The starting design is a 94-residue minibinder that lays its third and fourth helices against a largely helical face of the bacterial plasmid mobilization relaxosome protein MobC. The contact is mostly hydrophobic, with a few hydrogen bonds and a salt bridge. All structures and binding effects described here are predictions, and none has been measured.

Target: MSNRTRPYAYTFRVTENERKIIDEKIKSSGLTMTAFIIKAITNKPIVVFANSGEILNELKRQGNNLNQIVRANYYGLTTKRELLSCVEELKNTYHNISKAIEGM

Starting design: DDDDDDDELDAIFDIDGLEEELRRLERRVREKFGGDPDGPIARIFKSMFDILRILLRMLKRFAEEGDVELARNIKNNYKPFQNTVRRMLRAAEQ

The predicted pose of the binder on its target:
Amino acid sequence: MSNRTRPYAYTFRVTENERKIIDEKIKSSGLTMTAFIIKAITNKPIVVFANSGEILNELKRQGNNLNQIVRANYYGLTTKRELLSCVEELKNTYHNISKAIEGM
Amino acid sequence: DDDDDDDELDAIFDIDGLEEELRRLERRVREKFGGDPDGPIARIFKSMFDILRILLRMLKRFAEEGDVELARNIKNNYKPFQNTVRRMLRAAEQ
């Protein structure tokens, strides 16, 4: 089916300096280009979340590691100490997220 | 008979309370970011919820098994992480 949520397009031209500014603001916002532009022109709050790509990658790695360790522990393949070590690594992750939030 | 012991462990760790707050946070995120689910912020929240649900299942498992020390350690990691989600959502809502 060809039912697109956003079937209309807008086109505009920018200078090189304007492109750098726009690209940086979209990147720092953590939004797709379309979502950023719509929020910006409708005076909606834009959440700025520095390093969102790095944080997402870290969350995916930690989630995969935790899931694997929990499964291995269920089958008796890891120790309680190994499980606790994996859980403790999450403190670094949430500290990084907290710092990103405070930098907003 | 064993039901009384399970109720006491649940009350000590407040597992039902943690799960209800998690569901409430998930609903708020869906309401705020459900229109852009593939965006980086929505994906970050999704990943954080996935981790919280793994931790909550671990907490339930070890509380039911009577491993109070391990269950407490998991809860001590769960709560700051859930609070971080709440703070991130509040910042998004301003």

Each variant mutates the binder and is compared with the working design, the best so far, which changes only when a variant improves on it.

What does K32R do in helix 2? It is expected to hurt. Binder Lys32 has no lasting contact with MobC, and arginine keeps its charge, yet the variant cannot be docked with confidence. The contacts offer no explanation.

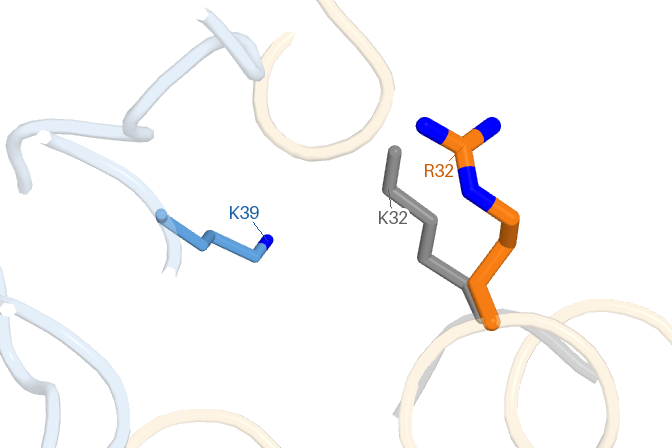
K32R near target Lys39, with the variant laid onto the earlier pose, the old side chain gray, the new one orange and the target's residues blue. Dashes in these pictures mark polar contacts in a single prediction; the text counts only contacts that most of the models share.

How do L55K in helix 3 and N73D in helix 4 fare together? The pair is inferior by the score. Binder Leu55 rests on target Val87 and Leu90, and binder Asn73 on target Leu84; the variant has no reliable pose. Charge beside these nonpolar residues is plausibly costly, though either mutation could be responsible.

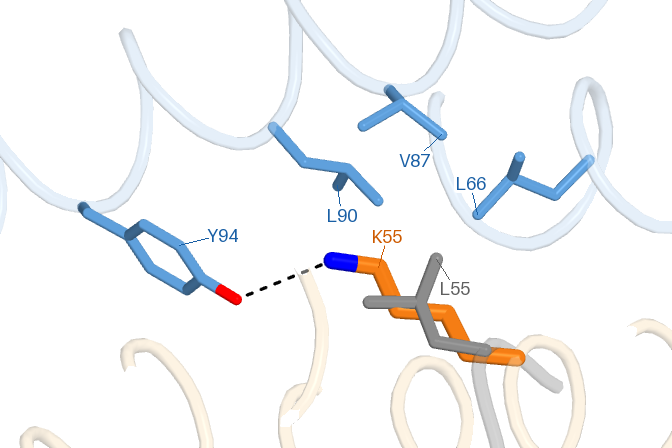
L55K with target Leu66, Val87, Leu90 and Tyr94.

What about I51M, in the middle of helix 3? This is expected to hurt, and the binder's placement becomes uncertain. Its Ile51 fits against target Leu59, Gly63 and Leu90. Methionine is also hydrophobic, but its longer, flexible chain may fit this spot poorly.

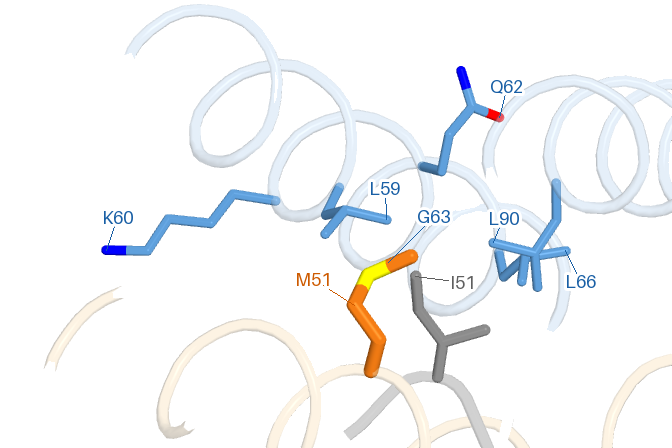
I51M with target Leu59, Gly63, Leu66 and Leu90.

What happens with S47M in helix 3 and D67K in the following loop? By the score, this variant is inferior. Binder Ser47 lies on target Leu59, while binder Asp67 forms a salt bridge with target Lys80. No dependable pose emerges. Methionine may crowd the first site and lysine may repel at the second, but the two effects cannot be separated.

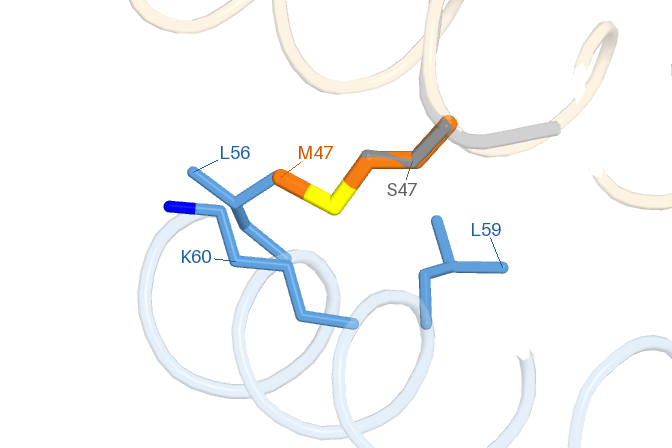
S47M with target Leu56, Leu59 and Lys60, the variant laid onto the earlier pose.

How does I54V in helix 3 compare? It is expected to hurt. Binder Ile54 meets target Leu66 and Asn67, and with valine the model cannot settle on a pose. One carbon fewer may leave the side chain short of its partners.

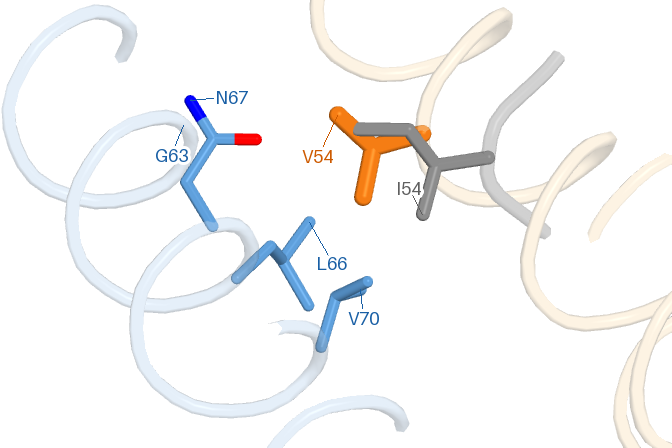
I54V with target Gly63, Leu66, Asn67 and Val70.

What comes of P40I and E65Q, at opposite ends of helix 3? The variant is far superior by the score and becomes the working design. Binder Pro40 only grazes target Ser52, whereas isoleucine sits against both Ser52 and Leu56. Position 65 makes no steady contact with either side chain here. The added hydrophobic cover is a plausible cause, although neither mutation is tested alone.

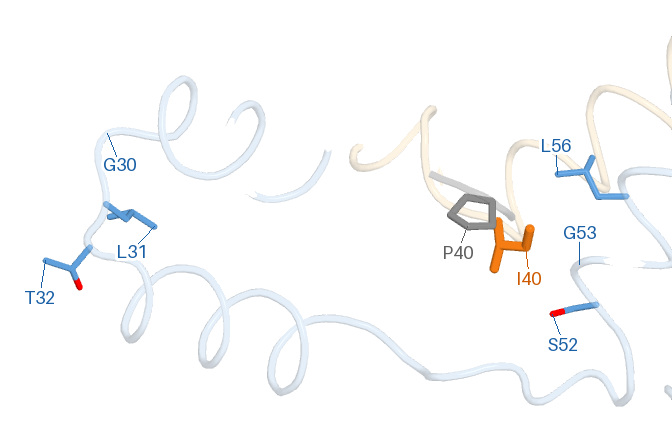
P40I with target Ser52, Gly53 and Leu56.

What is the effect of T84D in helix 4? It is expected to hurt a great deal. Binder Thr84 nestles against target Tyr94 and Ile97, but aspartate merely brushes Tyr94, His95 and Ser98. Binder Met88 picks up target Ile97 and Ser98, evidently without compensating. Losing threonine's methyl and placing a charge by hydrophobic residues may both matter.

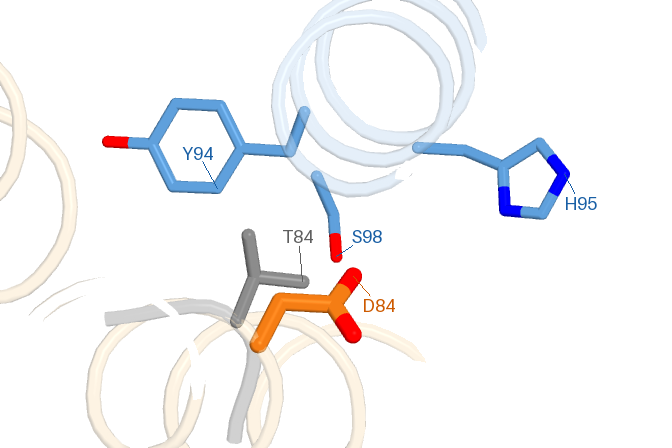
T84D with target Tyr94, His95 and Ser98, the old binder laid onto the new pose.

How do I44T and I51F, both in helix 3, turn out? They are far inferior by the score, with no trustworthy pose. Binder Ile44 covers target Ser52, Ile55 and Leu56, and threonine offers less nonpolar surface. Phenylalanine may be too bulky opposite target Gly63. That would agree with I51M in suggesting a tight site, though the blame here cannot be divided.

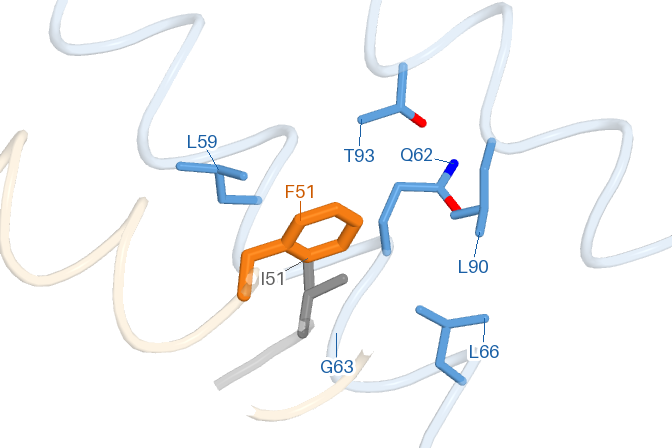
I51F with target Leu59, Gly63, Leu66 and Leu90.

What does F33E do in helix 2? The mutation is expected to hurt. Binder Phe33 lightly touches target Val47, and glutamate loses that contact. So small a loss explains little; the ring may also support the binder's own fold.

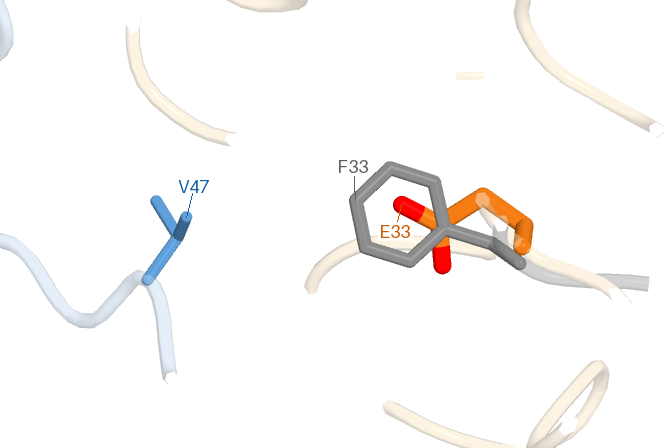
F33E with target Val47.

And L55Q, in helix 3? The score is essentially unchanged, so leucine stays. Binder Leu55 contacts target Leu66, Val87 and Leu90, while glutamine keeps only Leu90. Binder Asn77 gains a hydrogen bond to the backbone of target Val87, perhaps offsetting the loss. A neutral polar side chain therefore seems tolerable at position 55.

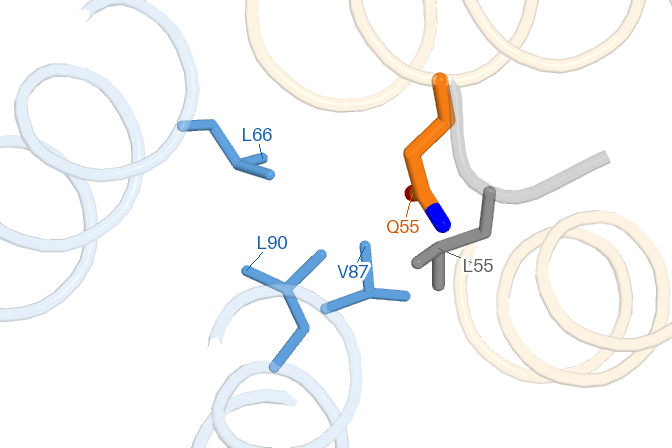
L55Q with target Leu66, Val87 and Leu90.

Where does I54L lead? It is expected to help and joins the working design. Leucine meets the same target residues as isoleucine, Leu66 and Asn67, and binder Arg61 now leans on target Asn73. Taken with the valine result, this suggests that reach and shape matter, with leucine's more distant branch fitting best.

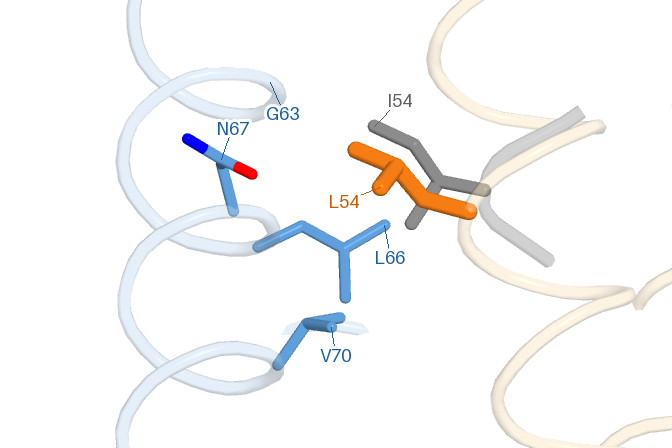
I54L with target Gly63, Leu66, Asn67 and Val70.

What follows from I74V and R87K in helix 4? No appreciable change is expected, and neither is kept. Valine at binder position 74 loosens the contact with target Leu83. Lysine at 87 preserves arginine's hydrogen bond to target Ser98 and salt bridge to Glu102, and adds packing on Ile101 and Glu102. Small gains and losses may cancel.

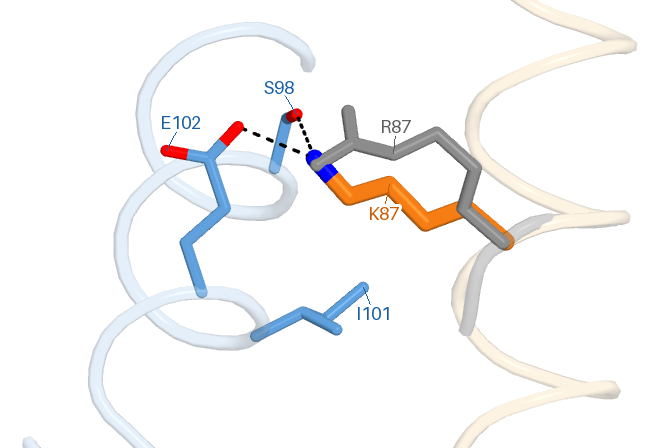
R87K with target Ser98, Ile101 and Glu102.

How do R43Q and L52A in helix 3 perform? They score about level with the working design, which stands. Binder Arg43 lies on target Leu56, with its charge close to target Lys60. Glutamine keeps the packing and replaces that likely repulsion with a hydrogen bond. Meanwhile, alanine gives up binder Leu52's faint touch on target Tyr94. Other contacts come and go, including a loss of binder Met48's packing on target Ile97, so a local gain may be masked.

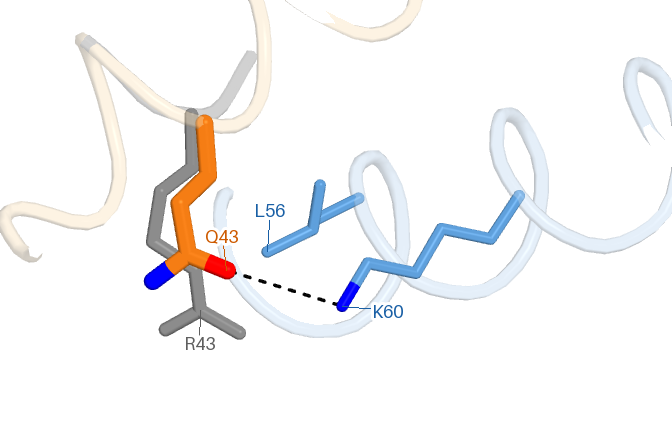
R43Q with target Leu56 and Lys60.

What about T84S? It is far inferior by the score. Binder Thr84 packs against target Tyr94 and Ile97 and hydrogen-bonds to Ser98, while serine just skims Ser98. Binder Arg87 also loses its salt bridge to target Glu102. Serine retains a hydroxyl and adds no charge, so the likely common fault with aspartate is the missing methyl branch.

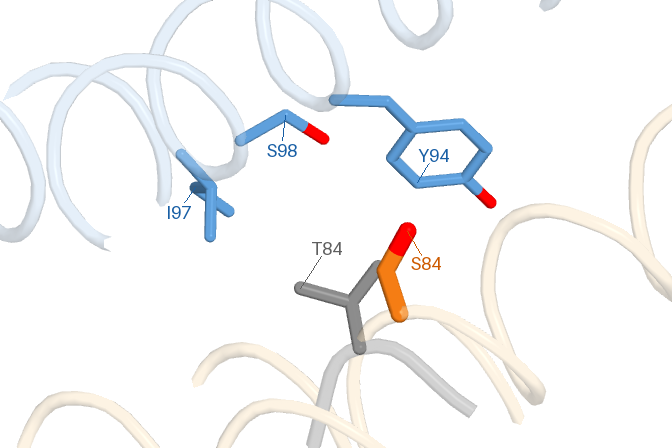
T84S with target Tyr94, Ile97 and Ser98.

What do F62L in helix 3 and P80Q in helix 4 bring? Together they are expected to help, and both enter the working design. Leucine touches target Leu83 less than binder Phe62 does, but binder Leu70 now packs there, and binder Gln65 hydrogen-bonds to target Asn73. Position 80 has no steady contact before or after. The smaller side chain may let its neighbors settle, or removing proline may steady helix 4; the pairing leaves this open.

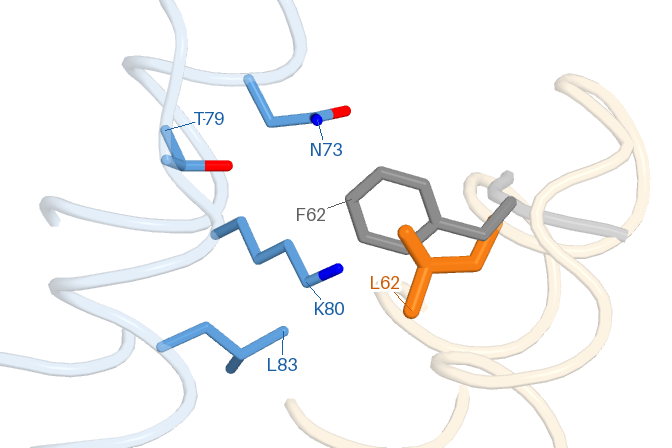
F62L with target Asn73, Thr79, Lys80 and Leu83.

What results from Q65D in helix 3 and A92L in helix 4? The expected effect is roughly neutral, and neither is adopted. Aspartate loses binder Gln65's hydrogen bond to target Asn73, while leucine at 92 keeps alanine's contact with target Val47 and adds Met104. Binder Arg61 trades its bond to target Asn73 for backbone bonds nearby, and binder Thr84 loses its bond to target Ser98. These shifts may balance out.

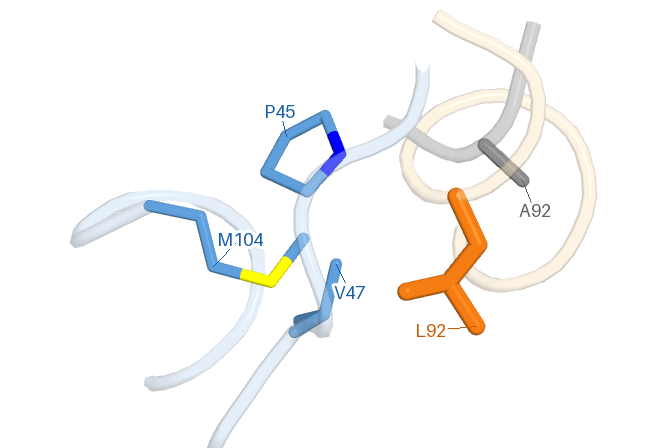
A92L with target Pro45, Val47 and Met104.

The best design overall carries P40I, I54L, F62L, E65Q and P80Q. It is far superior to the start by the score, and its interface is predicted with confidence.

Final design: DDDDDDDELDAIFDIDGLEEELRRLERRVREKFGGDPDGIIARIFKSMFDILRLLLRMLKRLAEQGDVELARNIKNNYKQFQNTVRRMLRAAEQ

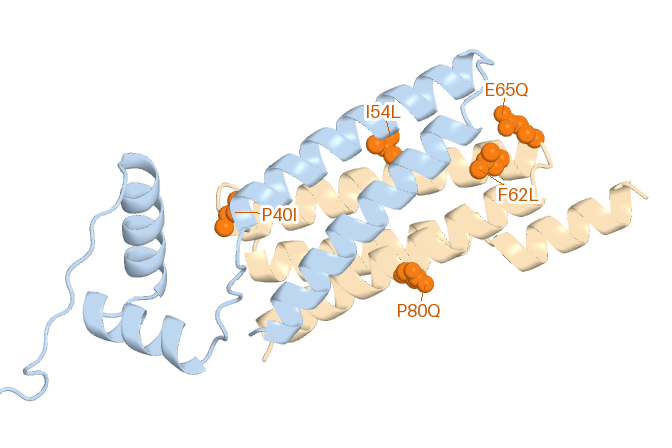
The final complex, with the target pale blue, the binder pale orange and side chains that differ from the start as orange spheres.

For this face of MobC, the predictions favor a well-fitted hydrophobic stripe along binder helix 3. Ile40, Ile41 and Ile44 cover the target around Phe49, Ser52 and Leu56. Binder Met48 and Ile51 lie on target Leu59, and binder Leu54 and Met58 continue across target Leu66, Val70 and Leu83. Shape appears to count, with isoleucine preferred at 51 and leucine at 54.

On helix 4, the predictions strongly favor threonine at 84, which combines packing on target Tyr94 and Ile97 with a hydrogen bond to Ser98. Binder Leu70, Phe81 and Met88 supply further nonpolar contact. Polar side chains suit the edges, where binder Arg61 and Gln65 bond to target Asn73 and binder Arg87 to target Ser98. The changes predicted to be worth avoiding are serine or aspartate at 84, valine at 54, methionine and probably phenylalanine at 51, and, away from the main interface, arginine at 32 and glutamate at 33.